# Fitting a helical minibinder to a mycobacterial DUF732 protein

A surface that mixes oily side chains with charged ones poses a double problem. A binder has to cover the nonpolar parts snugly while leaving each charge either a partner or access to water. The site considered here, on a DUF732 domain-containing protein from Mycobacteriaceae, is such a surface, and the binder is a helical miniprotein of 94 residues.

Target sequence: MITHLNRLLATCGLASIGLIAAAPAQADQYDFVADLDSNGVLYSSILDVIDQGKMACRLMRSGAGVPAALNFVSRGGYSDFETGIIVADASIYMCPDTQPVVRAFLHPAGNGNTST

Starting binder: ERERERERERERERQERAAFYLQIAQDYYEVVRYYARKLERERDRERRRELKRELRRELREIMRRMERNFDIGRNRAARAFFERVERLIRELEQ

Here is the predicted structure of the unmutated complex.
Amino acid sequence: MITHLNRLLATCGLASIGLIAAAPAQADQYDFVADLDSNGVLYSSILDVIDQGKMACRLMRSGAGVPAALNFVSRGGYSDFETGIIVADASIYMCPDTQPVVRAFLHPAGNGNTST
Amino acid sequence: ERERERERERERERQERAAFYLQIAQDYYEVVRYYARKLERERDRERRRELKRELRRELREIMRRMERNFDIGRNRAARAFFERVERLIRELEQ
């Protein structure tokens, strides 16, 4: 039984992806949108915000980095806070392989002489 | 030329704010993930209580960072996120 992690995550508003035996691709997008809703992010279209999250993932994967993802998402008419949340949630739920890119962006002091 | 400089400065400021909020969201996720994983493996009730106290402390620090750096009352999404963190803290006290 996946009890402690899922119970804690479920109570904090994180998506309960471990409890759904659904298609993984749909679950990722569902969790992304669900977390945006929990954080009060206003998007005009579910399809648009999912596409914006996918583009943020593409930019972070391509080496254009987090600043490019933030700039792209901000063009969707979001507040600065919403922009940050959308990029965070995209990386967390839709493209977890980009988490190292996000962490490096947020903590550059540890990479000052070896940053690429 | 002066107008271009002001526009670049405003854009930099907007990017810095978005990056700060990205950092808040990322820190929240990592803190919750770290302690959720530890709680999943911990069976001793007293150790579990200690882990929950540590998690609450980290969450309160995230809330203090938000309060120091912007007006929660003026941004609906920021308020919703703040209230989400408060709800988790209350649930951890049970």

All structures and outcomes here come from computation, and none has been measured in an experiment.

The binder's long helix 1 runs across the target's helices, with further contacts from helices 2 and 3. Each new design is made from the best one so far, the working design, and its edits are carried forward only if it does better. Edited residues always belong to the binder.

## The rim and the center

The first design puts phenylalanine in place of Leu39, a helix 1 residue with no lasting target contact. This edit is expected to leave the complex about as strong as before. The ring only grazes the target's Leu8 and Cys12, probably burying too little surface to matter, so the starting binder remains the working design.

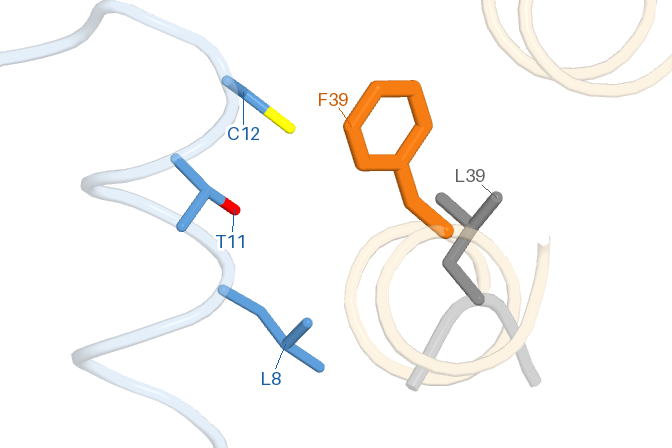
Phenylalanine in place of Leu39, with the old side chain gray, the new one orange, and the target's Leu8, Thr11 and Cys12 blue. Dashes in these pictures mark polar contacts in a single prediction; the text follows the consensus of the predictions, so the two can differ.

Next come serine in place of Asn75, a loop residue that brushes the target's Ser79 and Phe81, and methionine in place of Arg76, which opens helix 3 against the target's Leu42. The variant is predicted to perform on par with the working design. The binder shifts, Ser75 keeps the same light contacts, and Met76 lets go of Leu42, suggesting that this contact is dispensable.

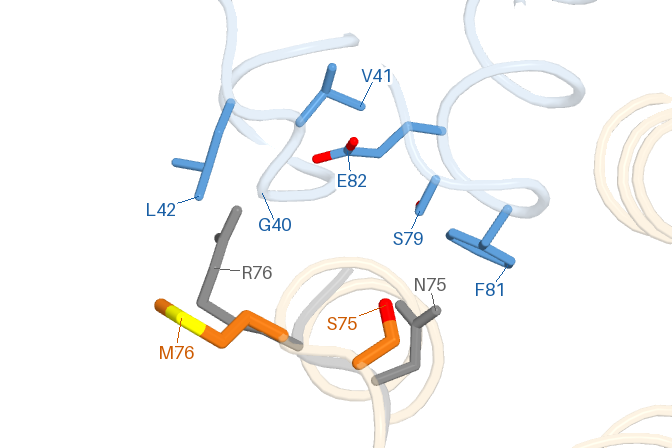
Serine in place of Asn75 and methionine in place of Arg76, with target Leu42, Ser79 and Phe81.

Leu22 in helix 1 nestles among the target's Gly84, Val87, Ala88, Phe105 and Leu106. With arginine in place of Leu22, predicted binding deteriorates sharply. No reliable bound arrangement emerges, so there are no new contacts to read. Most likely, this nonpolar hollow cannot repay the cost of stripping water from a long, charged side chain.

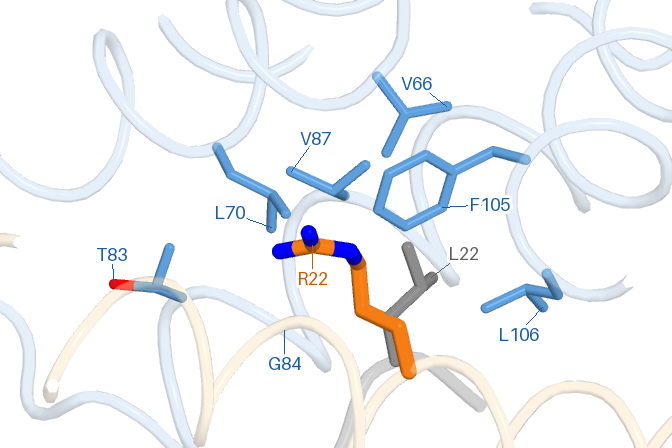
Arginine in place of Leu22, overlaid on the earlier design's pose, with target Gly84, Val87, Phe105 and Leu106.

## Polar contacts on helices 1 and 3

One design combines arginine in place of Glu11, which skims the target's Asn71, with leucine in place of Glu30, which forms a salt bridge to the target's Arg103. These helix 1 edits are expected to weaken the complex greatly. Arg11 still skims Asn71, but Leu30 finds no partner. The binder moves, its Leu22 leaving the target's Phe105 and its Arg33 drawing away from the like-charged Arg103. The lost salt bridge is a plausible cause, though the edits are not separated here.

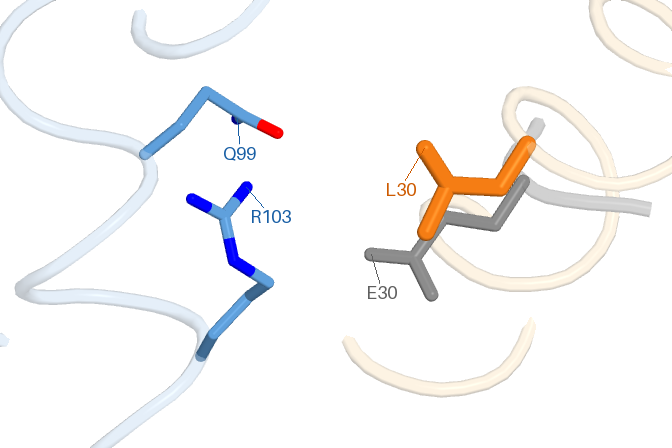
Leucine in place of Glu30, with target Gln99 and Arg103.

On helix 3, glutamate goes in place of Arg76 and isoleucine in place of Ala77, residues that rest on the target's Leu42 and Phe81, respectively. This variant is predicted to perform worse than the working design. The binder shifts, Glu76 holds no contact, and Ile77 meets the target's Gly40, Phe81 and Glu82. Since losing Leu42 was tolerated earlier, the trouble may be crowding at position 77 or a new negative charge near Glu82.

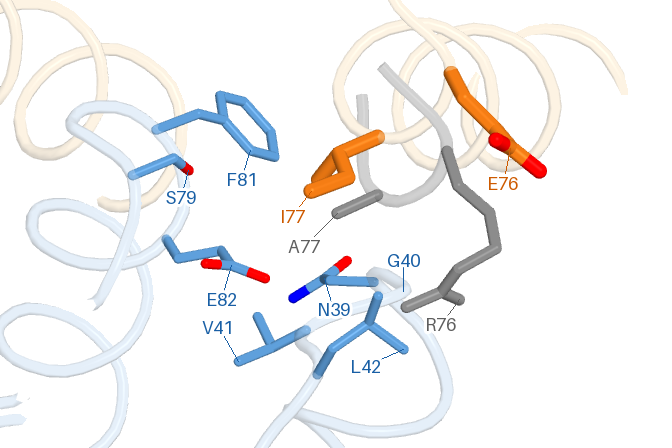
Glutamate in place of Arg76 and isoleucine in place of Ala77, with target Gly40, Leu42, Phe81 and Glu82.

Serine in place of Glu30 changes only the binder's partner for the target's Arg103. For this variant, modelled binding deteriorates. Serine makes no stable contact, and although the binder's Arg33 no longer sits near Arg103, any relief from repulsion apparently falls short. Position 30 seems to need a side chain that can reach and engage this polar patch.

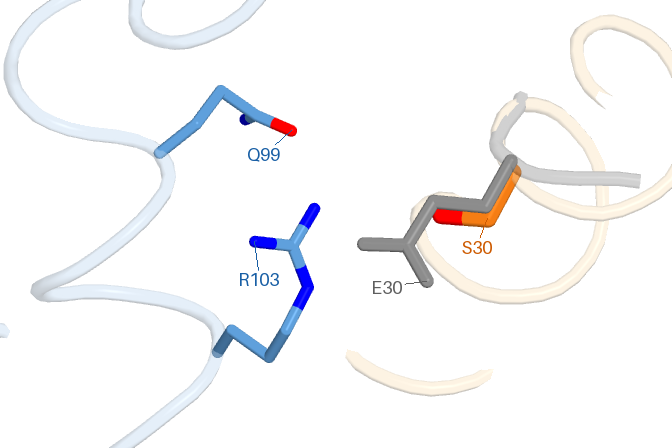
Serine in place of Glu30, with target Gln99 and Arg103.

A helical turn away, the binder's Gln26 hydrogen-bonds to the target's Gln99 and lies against Val102 and Leu106. Isoleucine in place of Gln26 arrives with alanine in place of Arg65, a helix 2 residue off the interface. Together they are expected to weaken the complex. Ile26 adds the target's Ala88 and Ile92 to its neighbors but cannot make the hydrogen bond, while Ala65 stays out of contact. The added packing may not cover the loss of a polar partner.

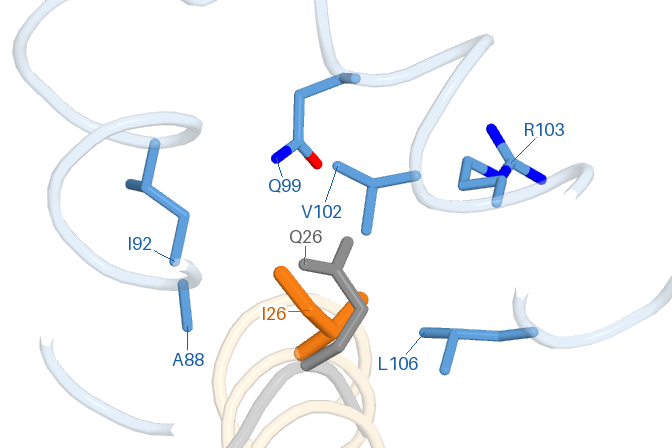
Isoleucine in place of Gln26, with target Ala88, Ile92, Gln99, Val102 and Leu106.

## Rings and small side chains at the interface

The next design has phenylalanine in place of Arg14, on helix 1 beside the target's Asp80, and leucine in place of Ala78, on helix 3 against the target's Phe81. Its computed performance is level with the working design. Both contacts persist, Phe14 also reaches the target's Ser74 and Ser79, and other binder residues pick up the target's Leu70 and Asn39. Touching more of the target brings no evident benefit here.

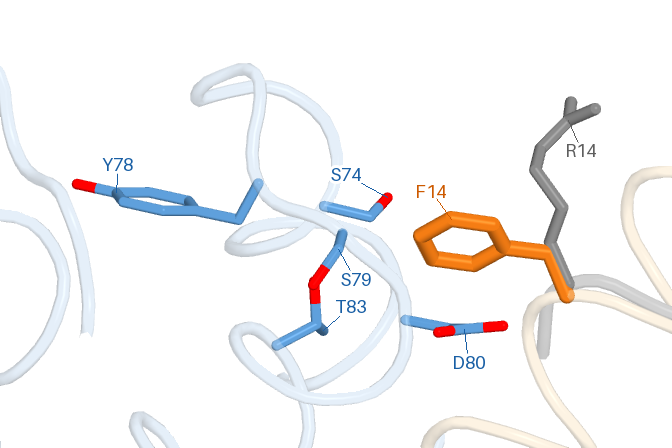
Phenylalanine in place of Arg14, with target Ser74, Ser79 and Asp80.

Tyr29 in helix 1 leans on the target's Ile92. With asparagine in place of Tyr29, predicted binding falls steeply. Asn29 still touches Ile92, but the binder settles differently. A small polar amide is probably a poor substitute for a broad ring against this branched hydrocarbon.

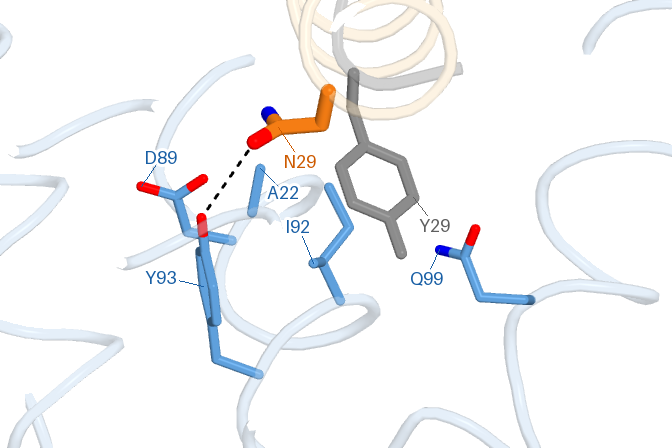
Asparagine in place of Tyr29, with target Asp89, Ile92 and Tyr93.

Farther along helix 1, leucine goes in place of Ala36, whose methyl group meets the target's Leu8. The edit is expected to weaken the complex. Despite its greater reach, Leu36 keeps no target contact, and the binder changes position. There may be room here only for a small side chain.

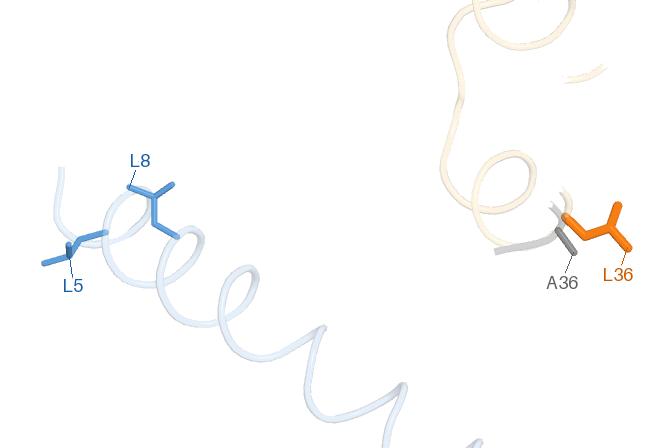
Leucine in place of Ala36, with target Leu5 and Leu8.

Proline in place of Ala78 alters a residue that touches the target's Phe81 from the first turn of helix 3. The variant is predicted to perform better than the working design. Pro78 lies against the same ring, with the binder repositioned. Proline is often comfortable in a helix's first turn and stacks well on aromatic faces, so it may stiffen this corner while improving the fit. This becomes the working design.

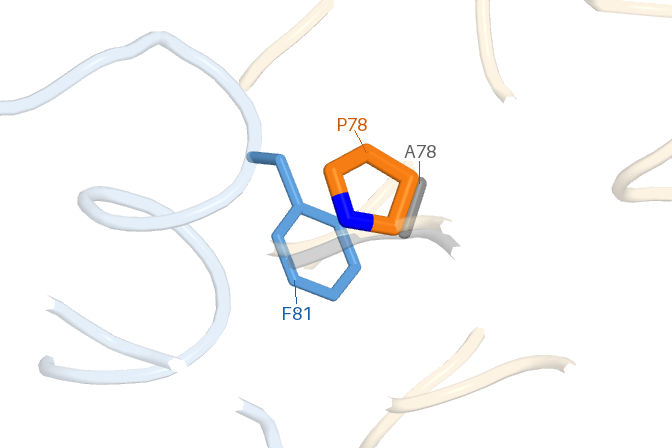
Proline in place of Ala78, with target Phe81.

On that background, tryptophan goes in place of Tyr29, the binder's contact with the target's Ile92. Modelled binding stays about the same. Trp29 keeps the contact, while the binder shifts and helix 3 reaches the target's Ser16. Taken with the asparagine result, this suggests that an aromatic ring suits the position and that tyrosine, which stays, is already large enough.

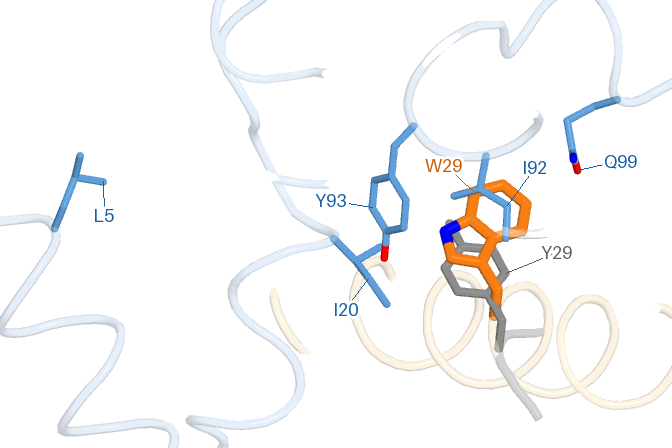
Tryptophan in place of Tyr29, with target Ile92, Tyr93 and Gln99.

Another helix 1 design pairs alanine in place of Tyr21, which covers the target's Asp80 and Phe81, with glutamate in place of Gln23, which touches the target's Leu106. The pair is expected to strengthen the complex. Ala21 keeps only Phe81 and Glu23 stays on Leu106, while helix 3 gains contacts with the target's Gly40 and Asn39. Removing the bulky ring may let helix 3 settle closer, but neither edit can be credited alone. Both join Pro78 in the working design.

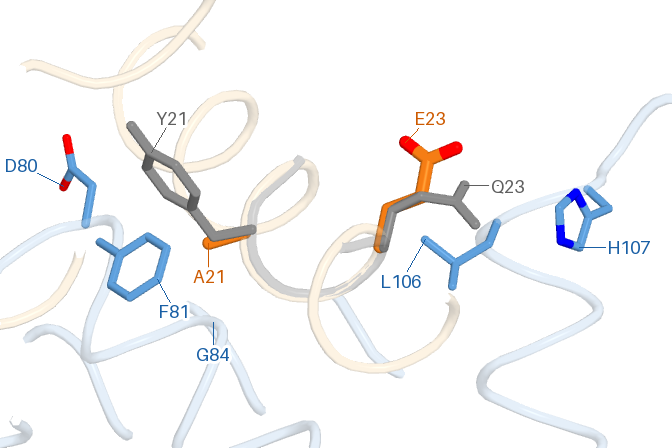
Alanine in place of Tyr21 and glutamate in place of Gln23, with target Asp80, Phe81 and Leu106.

## Along the length of helix 1

Isoleucine in place of Gln26 returns, now with tyrosine in place of Glu30, replacing the binder's partners for the target's Gln99 and Arg103. The variant is predicted to match the working design. Ile26 packs as it did before, while Tyr30 lies along both target residues and takes over the hydrogen bond to Gln99. That handover could explain why this pair is tolerated when earlier edits at these positions were not. Gln26 and Glu30 remain.

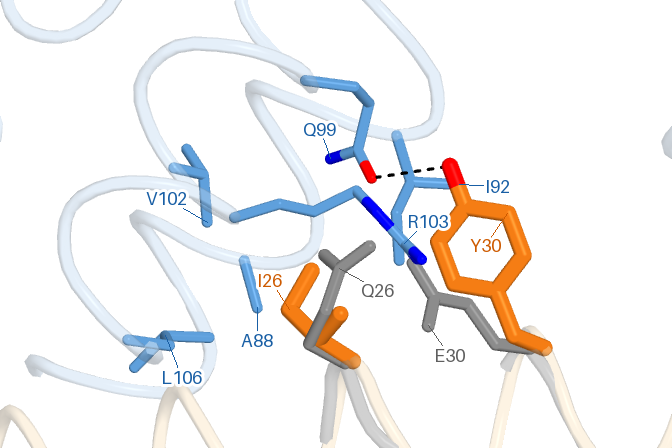
Isoleucine in place of Gln26 and tyrosine in place of Glu30, with target Ile92, Gln99 and Arg103.

Tryptophan in place of Arg4 and alanine in place of Arg65 change residues on helices 1 and 2 that have no regular target contact. Computed binding is essentially unchanged. Neither new side chain engages the target, the likely reason for the indifference, although the binder's own Phe81 gains a contact with the target's Ile85.

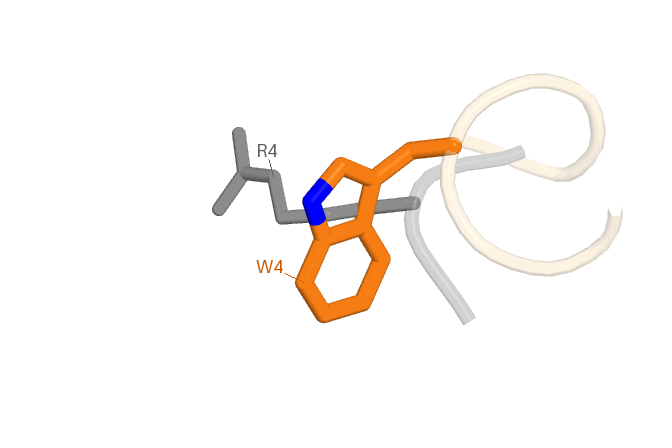
Tryptophan in place of Arg4, with no target residue near enough to draw.

The binder's Gln15 rests on the target's Pro67 and hydrogen-bonds to its backbone. Valine in place of Gln15 comes with isoleucine in place of Val31, which lies off the interface. These edits are expected to leave the complex much as it is. Val15 meets the target's Pro67, Leu70 and Asn71, while Ile31 remains uninvolved. Nearby, the binder's Glu11 gains a hydrogen bond to Asn71 and its Arg14 leaves the target's Asp80, so gains and losses may cancel.

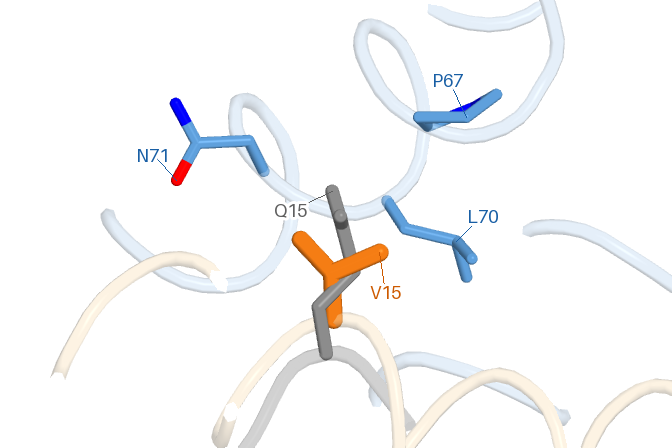
Valine in place of Gln15, with target Pro67, Leu70 and Asn71.

Next, isoleucine goes in place of Ala36, which in this working design touches the target's Leu9. The variant is predicted to perform worse than the working design. Like leucine before it, Ile36 loses contact with the target. Two differently branched side chains now give the same result, pointing to size as the likely problem.

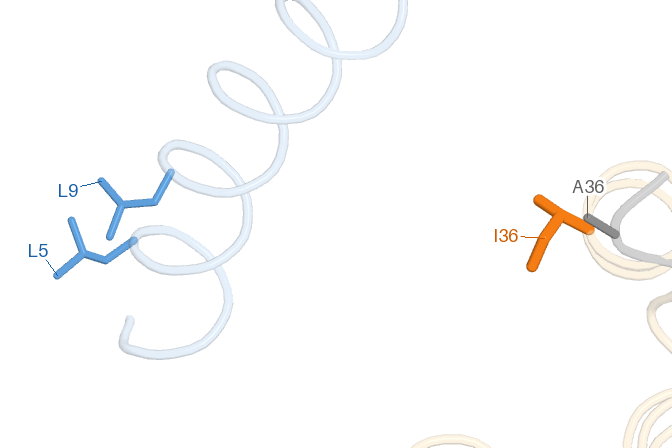
Isoleucine in place of Ala36, with target Leu5 and Leu9.

Arginine in place of Glu23 reverses the charge of a residue lying against the target's Leu106. Predicted binding holds about steady. Arg23 keeps that contact and adds a hydrogen bond to the leucine's backbone. The sign of the charge seems to matter little, perhaps because both side chains pack through their hydrocarbon stems. Glu23 stays.

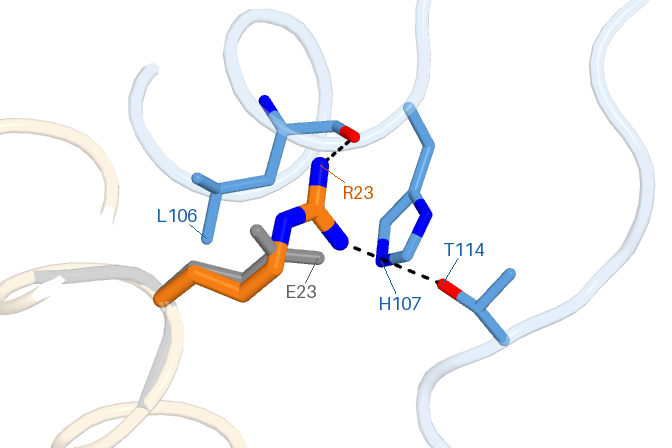
Arginine in place of Glu23, with target Leu106, His107 and Thr114.

## The interface as a whole

The best design carries alanine in place of Tyr21, glutamate in place of Gln23 and proline in place of Ala78. It is predicted to bind far better than the starting binder, and its interface is modelled with confidence.

Final binder: ERERERERERERERQERAAFALEIAQDYYEVVRYYARKLERERDRERRRELKRELRRELREIMRRMERNFDIGRNRAPRAFFERVERLIRELEQ

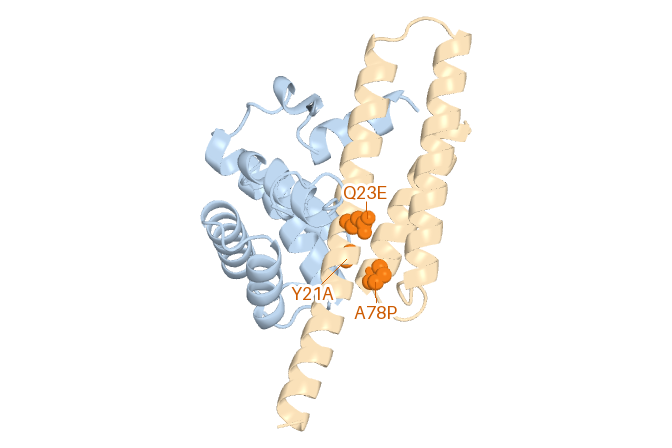
The final complex, with the target pale blue, the binder pale orange and the side chains that differ from the start as orange spheres.

The predictions favor a binder whose helix 1 offers a nonpolar side chain at position 22, facing the target's Val87, Ala88 and Phe105, and an aromatic ring at 29, facing Ile92. They also favor keeping the target's Gln99 and Arg103 engaged, through either Gln26 with Glu30 or Ile26 with Tyr30. Around the target's Phe81, the preferred binder residues are compact: proline at 78, alanine at 77 and alanine at 21, though only the proline's effect was isolated. The binder's Arg17 and Arg84 form salt bridges to the target's Asp80 and Asp35, but their importance is untested.

The predictions argue against arginine at binder position 22, a small polar residue at 29, extra bulk at 36, and giving up the polar contacts at 26 or 30 without a replacement. They show little reward for larger nonpolar side chains at positions 4, 14 or 39, and favor a close fit at the center with the neighboring polar groups paired.